# Nanobody substitutions at the interface with EthD

The target was the ethyl tert-butyl ether degradation protein EthD from Actinomycetes.

Target sequence: MIATDTTGSTDRTDRTDRTDPSDPAAAPARFIVLWERPTDPEAFERHYRDVHIPLAGKIPGLRSYAICDNPLPVRGEPYFRVAELRWDTMDDLRVGIASPEGDATAKDVEELQRYAECRSFVLGPFEELLEGLRG

Starting nanobody, numbered sequentially along the chain: QVQLVETGGGLVQAGGSLRLSCATSGFISDDNVMGWYRQAPGKERELVASILKGGSTNYADSVKGRFTISRDNAKNTISLEMNSLKPDDTAVYYCNIRDLFNPGDNNWGQGTQVTVSS

In silico complex, binder last:
């Protein structure tokens, strides 16, 4: 649980306590990629790990790059891999994506698409629909 | 669909300055990045500087501190102020606009020659 810092913050852009999920400017931004099963999984995986991940790791402002392999289908189309790249804000995501490193990563997606289809989208702030829920 | 027109290129002595401008017309995506690329003979086209609608910029290491990109969102124009020019800056400079999230959806100007004599 991220605690809210209620007062006294200087005008700093590098605060680590981003705890107000209701503030759209403070909410993390996520780039989600859904990979379908590759035609050649060994070649896909070799390129992904040896080329794609190192490229993406250079993107400015990136806080997290995580994957889930073979997510369990509940309804709809099964996927091979879900990837999540995360930044502290939507503006940080835009800066990262627009960088030369972001361009190189996006262009490398074309190489991976020789093996597998993907869908991608960007998530900004979530709207909380229920108050008072406890984990 | 988008047309880009560069102006401001030319010949200048090393240490001099030039200012490039790029005007756009046509439909422009909401999340776009505009920028300048350059290509010297025998080399690949490389990013020089880019700018988001929000004002955030990226610069190639080779031009940091010497070049400044700016953007006028109302006129959909960008400029590149080039100071302390070096012979290595000699290239054709291209204006570019692209969709931030669809990297294959980008548009190029015709290019303007910048030549820096020693």
């Amino acid at each position: 649980m991220i605690a809210t810092d209620t007062t006294g913050s200087t005008d700093r852009t590098d605060r680590t306590d981003r705890t107000d999920p209701s503030d759209p400017a403070a909410a993390p931004a996520r780039f989600i990629v859904l990979w379908e099963r590759p035609t050649d999984p060994e070649a896909f995986e070799r390129h992904y790990r040896d080329v794609h991940i190192p490229l993406a790791g250079k993107i400015p402002g990136l806080r997290s790059y995580a994957i889930c392999d073979n997510p369990l289908p509940v309804r709809g189309e099964p996927y091979f891999r879900v990837a999540e790249l995360r930044w502290d804000t939507m503006d940080d995501l835009r800066v990262g994506i627009a960088s030369p490193e972001g361009d190189a990563t996006a262009k490398d997606v074309e190489e991976l698409q020789r093996y597998a289809e993907c869908r991608s989208f960007v998530l900004g702030p979530f709207e909380e629909l229920l108050e008072g829920l406890r984990g | 669909q988008v047309q880009l027109v560069e102006t401001g290129g030319g010949l200048v002595q090393a240490g001099g300055s030039l200012r490039l401008s790029c005007a756009t017309s046509g439909f422009i995506s909401d999340d776009n990045v505009m920028g300048w690329y350059r290509q010297a003979p025998g080399k690949e086209r490389e990013l020089v500087a880019s700018i988001l609608k929000g004002g955030s910029t990226n610069y190639a290491d080779s031009v940091k501190g010497r070049f400044t990109i700016s953007r006028d969102n109302a006129k959909n124009t960008i400029s590149l102020e080039m100071n302390s020019l070096k012979p290595d800056d000699t290239a054709v400079y291209y204006c570019n606009i692209r969709d931030l999230f669809n990297p294959g959806d980008n548009n190029w100007g015709q290019g303007t020659q910048v030549t820096v004599s020693s």

All structures and changes in binding described here were predicted by computation, and none was measured.

## Binder positions 31 and 101

The first candidate, D31F in CDR1, scored far above the starting design. The binder's Asp31 had formed a salt bridge with target Arg94, whereas Phe31 packed against the target's helical Met90 and Leu93 and strand residue Val122. Binder Lys53 also came against Arg94, while binder Phe101 lost contact with Leu93. Covering the nonpolar patch was apparently worth more than the charge pair. This candidate became the parent sequence, the basis for further substitutions.

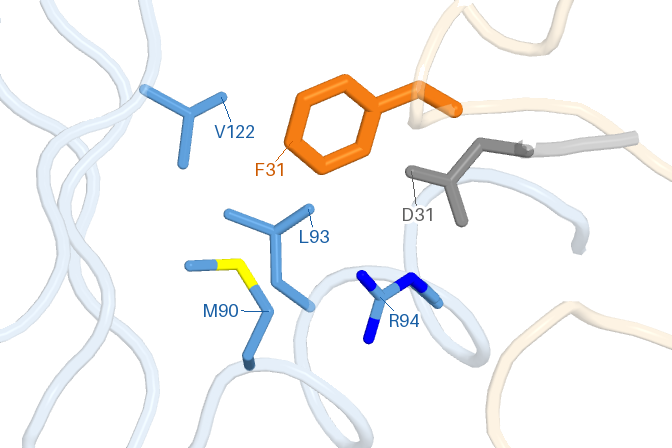
D31F with target Met90, Leu93, Arg94 and Val122, showing the old side chain in gray, the new one in orange and target residues in blue. The close-ups each come from a single predicted structure, whose polar contacts are dashed; a bond that most other predictions lack is treated as absent in the text.

With F101L in CDR3, predicted binding was much weaker. Phe101 had rested on the target's Phe31, Ile97 and Val122, but leucine only grazed Phe31 and Val122. The pose shifted, breaking the salt bridge from binder Arg98 to target Asp103 and lifting binder Pro103 off target Ala106 and Lys107. The site probably needed the broad nonpolar ring, and Phe101 was kept.

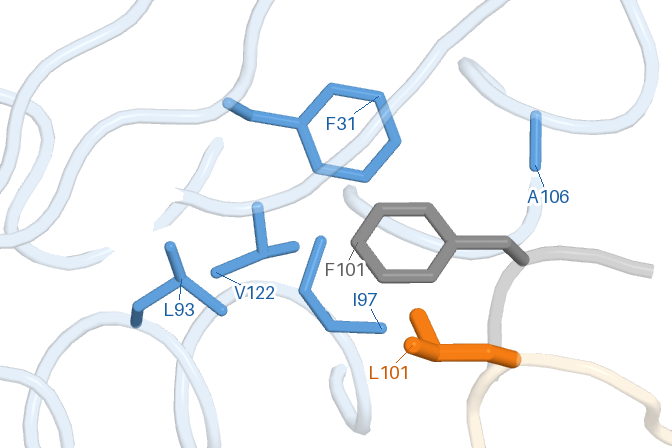
F101L with target Phe31, Leu93, Ile97, Ala106 and Val122.

F31Y ranked far below the parent sequence. The packing of binder Phe31 on target Met90, Leu93 and Val122 gave way to a complex that could not be modelled reliably. Tyrosine's hydroxyl may have been hard to accommodate in that nonpolar patch, but there were no dependable contacts to confirm this.

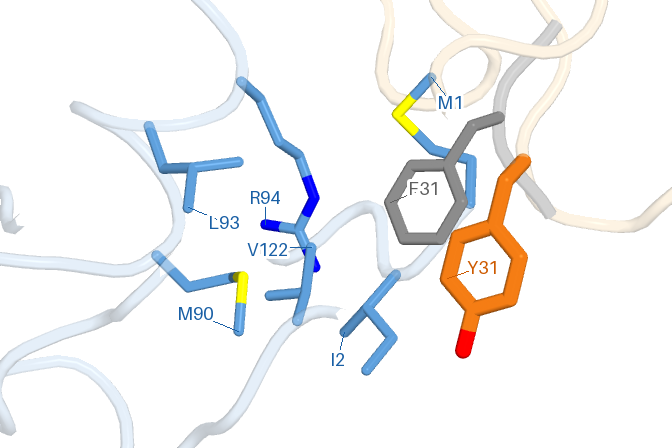
F31Y with target Met1, Ile2, Met90, Leu93, Arg94 and Val122.

## Loop positions beside the contact surface

D99L in CDR3 was markedly inferior by the score and was dropped. Neither side chain touched the target consistently, yet the pose moved and binder Phe101 lost target Val122. Asp99 may have helped to shape the loop that presented Phe101.

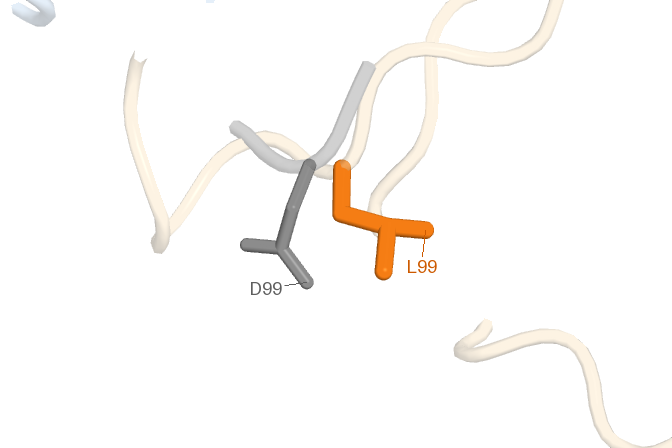
D99L, with no target residue near enough to be drawn.

V33L in CDR1 strengthened the modelled interaction and entered the parent sequence. Neither valine nor leucine held a steady contact with the target in this comparison, so the contacts did not explain the gain.

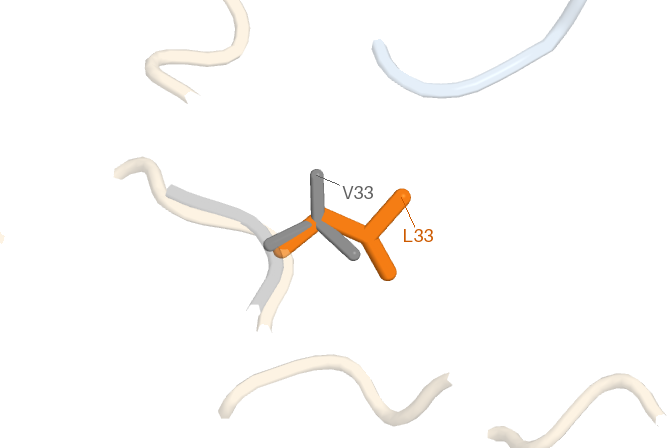
V33L, with no target residue within drawing range.

## Positions facing target Arg94 and Ala98

The CDR3 substitution L100I ranked higher than the parent sequence and was carried forward. Leu100 had packed on target Arg94 and Ala98, and isoleucine added Ile97. Binder Arg98 also gained a hydrogen bond to the backbone of target Ala98. The two side chains are isomers, so branching closer to the backbone presumably fitted this face of the helix better.

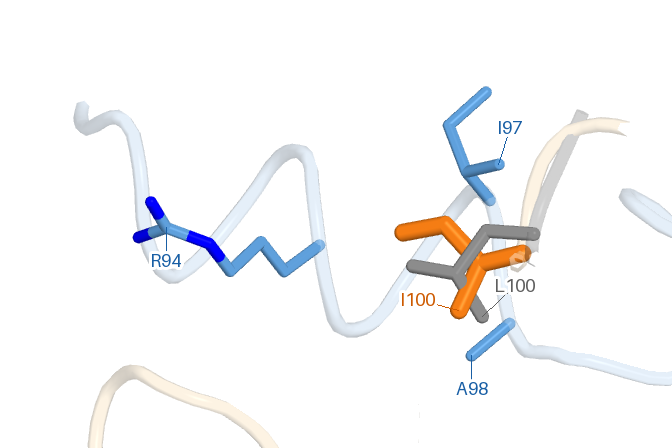
L100I with target Arg94, Ile97 and Ala98.

L52Q in CDR2 greatly weakened the modelled interaction. Leu52 had covered target Arg94, Val95 and Ala98, whereas glutamine retained only Arg94, packing on it and hydrogen bonding to its backbone. New hydrogen bonds ran from the backbones of binder Gly54 and Ser56 to target Asp91, and from that of binder Asp30 to Arg94. These apparently could not replace a well-fitted nonpolar side chain, and Leu52 stayed.

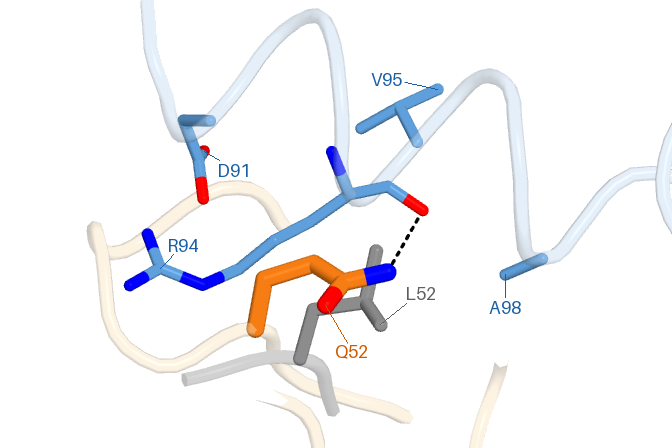
L52Q with target Asp91, Arg94, Val95 and Ala98.

I100P scored far below the parent sequence. Of isoleucine's packing on target Arg94, Ile97 and Ala98, proline preserved only that on Ile97. The binder also lost the Arg98 hydrogen bond to target Ala98, along with the contacts of its Phe31 on Met90 and its Phe101 on Val122. The short, rigid ring probably covered too little of the helix and distorted CDR3.

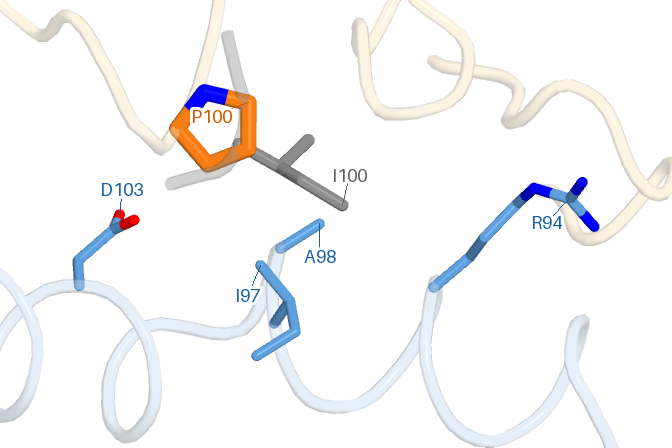
I100P with target Arg94, Ile97, Ala98 and Asp103.

## CDR1 and CDR2 around target Arg94

Predicted binding was weaker with F31L, which was not retained. Leucine still reached target Val122 but not Met90 or Leu93, and binder Arg98 lost its hydrogen bond to target Ala98. Nonpolar character alone seemed insufficient here, with the larger phenylalanine needed to span the patch.

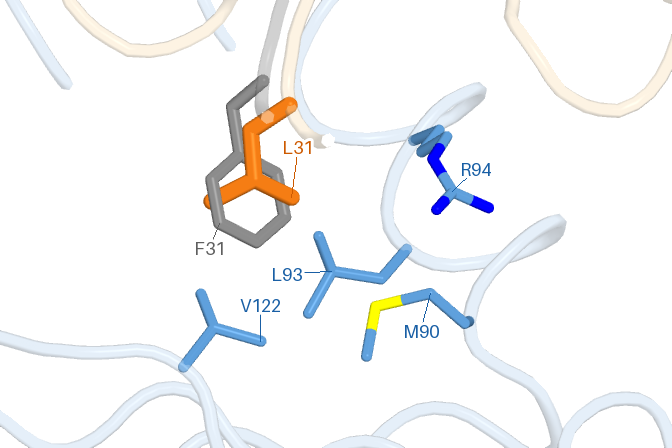
F31L with target Met90, Leu93, Arg94 and Val122.

G54K in CDR2 ranked much lower than the parent sequence. Gly54 had lightly touched target Asp91 and Arg94, and lysine placed a positive charge near that arginine. Binder Asp30 gained a salt bridge to Arg94, but binder Phe31 left Leu93 and Val122, and binder Leu52 lost Ala98. Repulsion, added bulk or the loss of glycine's flexibility could each have disturbed the packing.

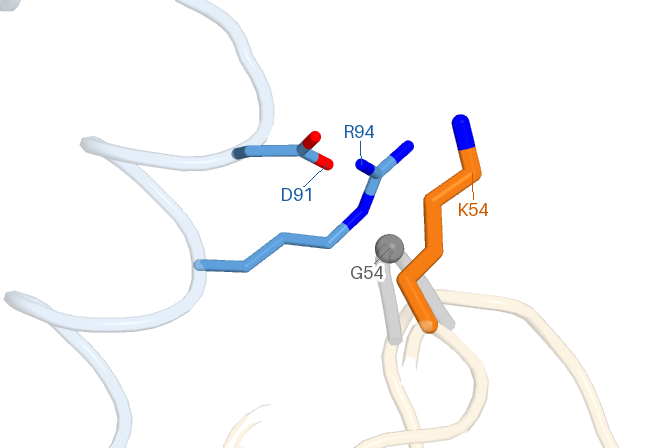
G54K with target Asp91 and Arg94.

The reversion F31D was far inferior by the score. It restored the salt bridge to target Arg94 at the cost of packing on Met90, Leu93 and Val122. Binder Asp30 and Leu33 gained contacts with Arg94 and Ala98, respectively, while binder Pro103 left target Asp103 and Ala106. The preference for phenylalanine thus persisted with Leu33 and Ile100 in place.

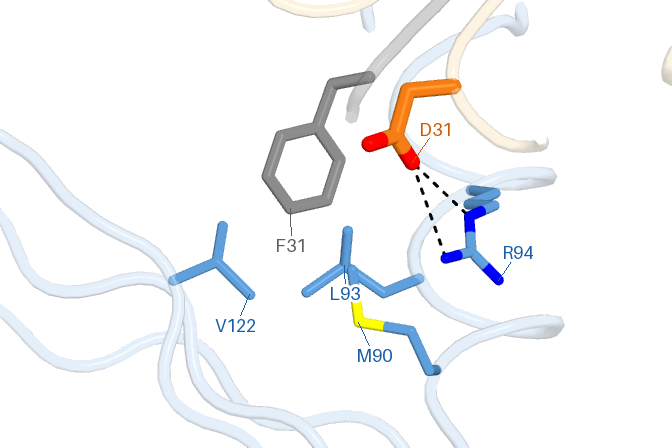
F31D with target Met90, Leu93, Arg94 and Val122.

K53L in CDR2 left predicted binding essentially unchanged, and the parent sequence kept Lys53. Both side chains packed on target Arg94. Leucine removed the neighboring positive charge, and the backbone of binder Asp30 gained a hydrogen bond to that arginine. The lack of benefit suggested that like charges cost little at this position.

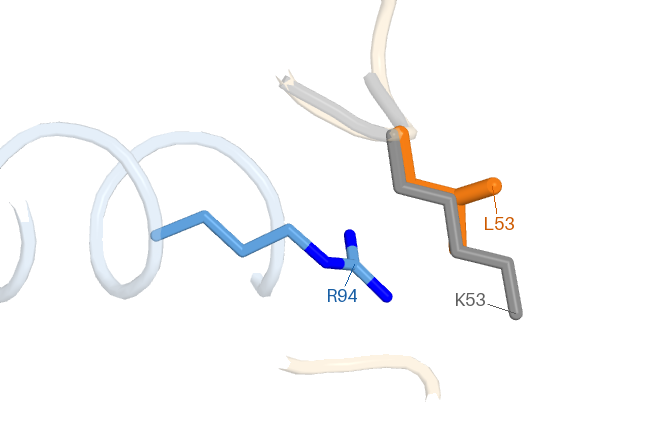
K53L with target Arg94, the old binder overlaid on the new pose.

## CDR3 and CDR2 along the helical surface

P103N in CDR3 scored below the parent sequence. The binder's Pro103 had packed on the target's Asp103 and Ala106, and asparagine exchanged this for a hydrogen bond to the Asp103 backbone. Proline's compact nonpolar ring, or its restraint on the loop, was probably the more useful contribution.

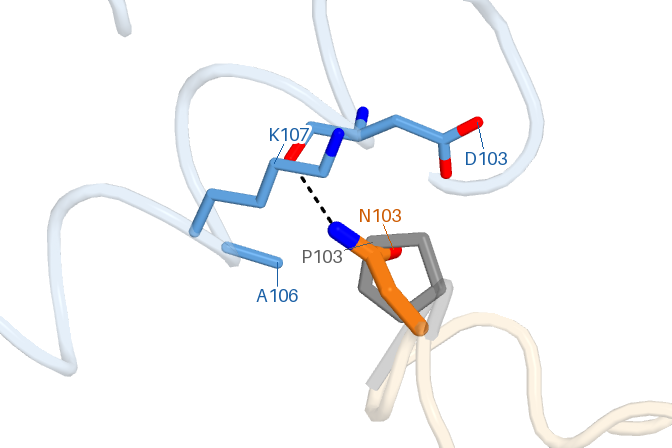
P103N with target Asp103, Ala106 and Lys107.

I100W ranked far lower. Isoleucine had fitted against target Arg94, Ile97 and Ala98, but the tryptophan candidate gave no trustworthy binding geometry. The indole may have been too large for a site that accepted leucine and isoleucine.

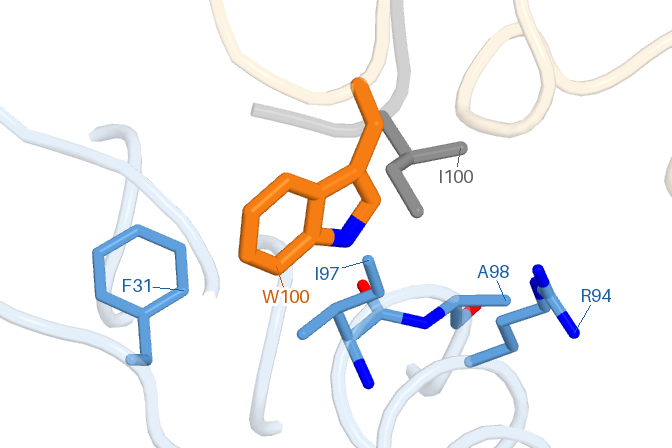
I100W with target Phe31, Arg94, Ile97 and Ala98.

For F101K, the modelled interaction was much weaker. In the parent sequence, Phe101 lay against the target's Phe31, Leu93, Ile97 and Val122, whereas with lysine the binder's placement was uncertain. A flexible, charged side chain was presumably a poor match for this nonpolar cluster, which even leucine had failed to cover.

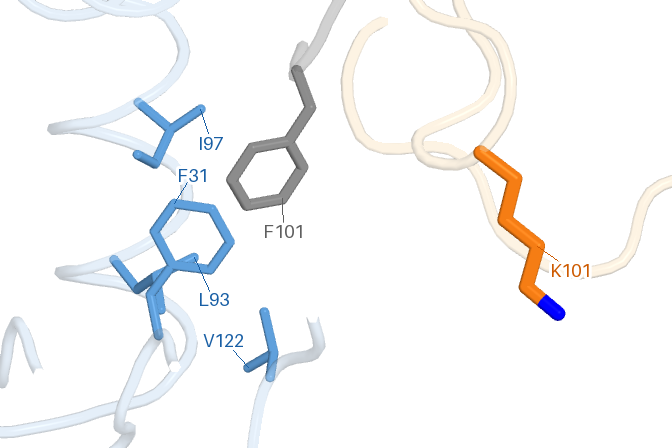
F101K with target Phe31, Leu93, Ile97 and Val122, the variant overlaid on the earlier design's pose.

L52W scored far below the parent sequence. Tryptophan maintained leucine's contacts with target Arg94 and Ala98 but lost Val95. Binder Lys53 stopped packing on Arg94, which instead met binder Asp30 and Phe31. Taken with L52Q, this suggested that position 52 needed both nonpolar character and a shape that could settle against Val95.

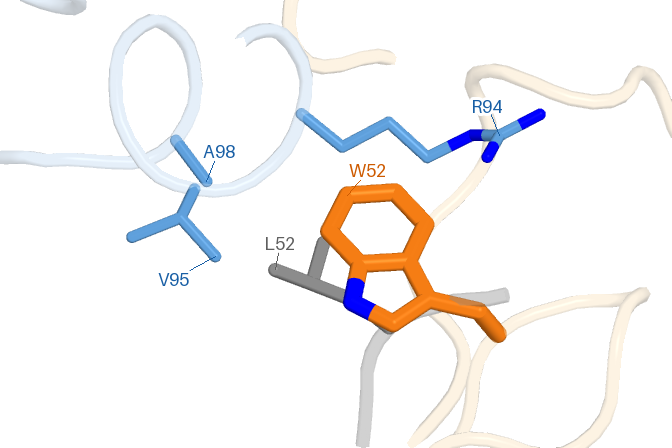
L52W with target Arg94, Val95 and Ala98.

## The resulting design

The best design carried D31F+V33L+L100I. It ranked far above the starting nanobody, and its interface was predicted with confidence.

Final sequence: QVQLVETGGGLVQAGGSLRLSCATSGFISDFNLMGWYRQAPGKERELVASILKGGSTNYADSVKGRFTISRDNAKNTISLEMNSLKPDDTAVYYCNIRDIFNPGDNNWGQGTQVTVSS

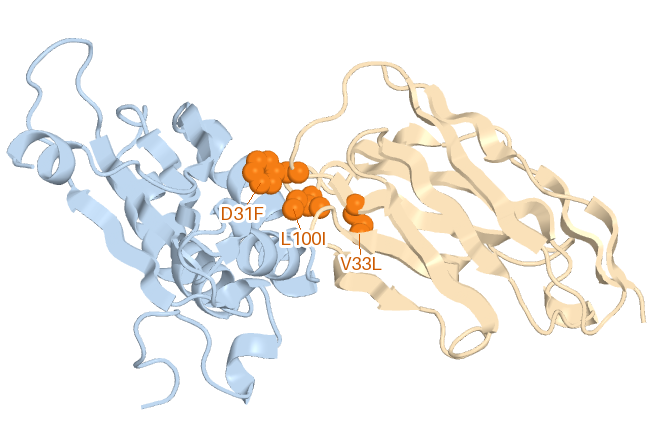
The whole final complex, with the target in pale blue, the binder in pale orange and side chains that differ from the start as orange spheres.

## What the predictions favored at this site

The predictions favored close nonpolar packing on the target's helical surface from Met90 to Ala98 and on the adjacent strand residues Phe31 and Val122. Phenylalanine was preferred at binder position 31, over Met90, Leu93 and Val122, and at position 101, over target Phe31, Leu93, Ile97 and Val122. Medium-sized aliphatic side chains suited the helix face, with leucine at 52 against Arg94, Val95 and Ala98, and isoleucine at 100 against Arg94, Ile97 and Ala98.

Around this core, binder Pro103 was favored over asparagine, and position 53 accepted lysine or leucine. Binder Arg98 supplied a salt bridge to target Asp103 and a hydrogen bond to the Ala98 backbone, although it was never itself varied. Leu33 and Asp99 were preferred despite lacking steady target contacts.

The predictions argued against leucine or polar groups in place of either binder phenylalanine, tryptophan at 52 or 100, proline at 100 and lysine at 54. Hydrogen bonds and salt bridges gained at the expense of nonpolar packing consistently accompanied weaker predicted binding.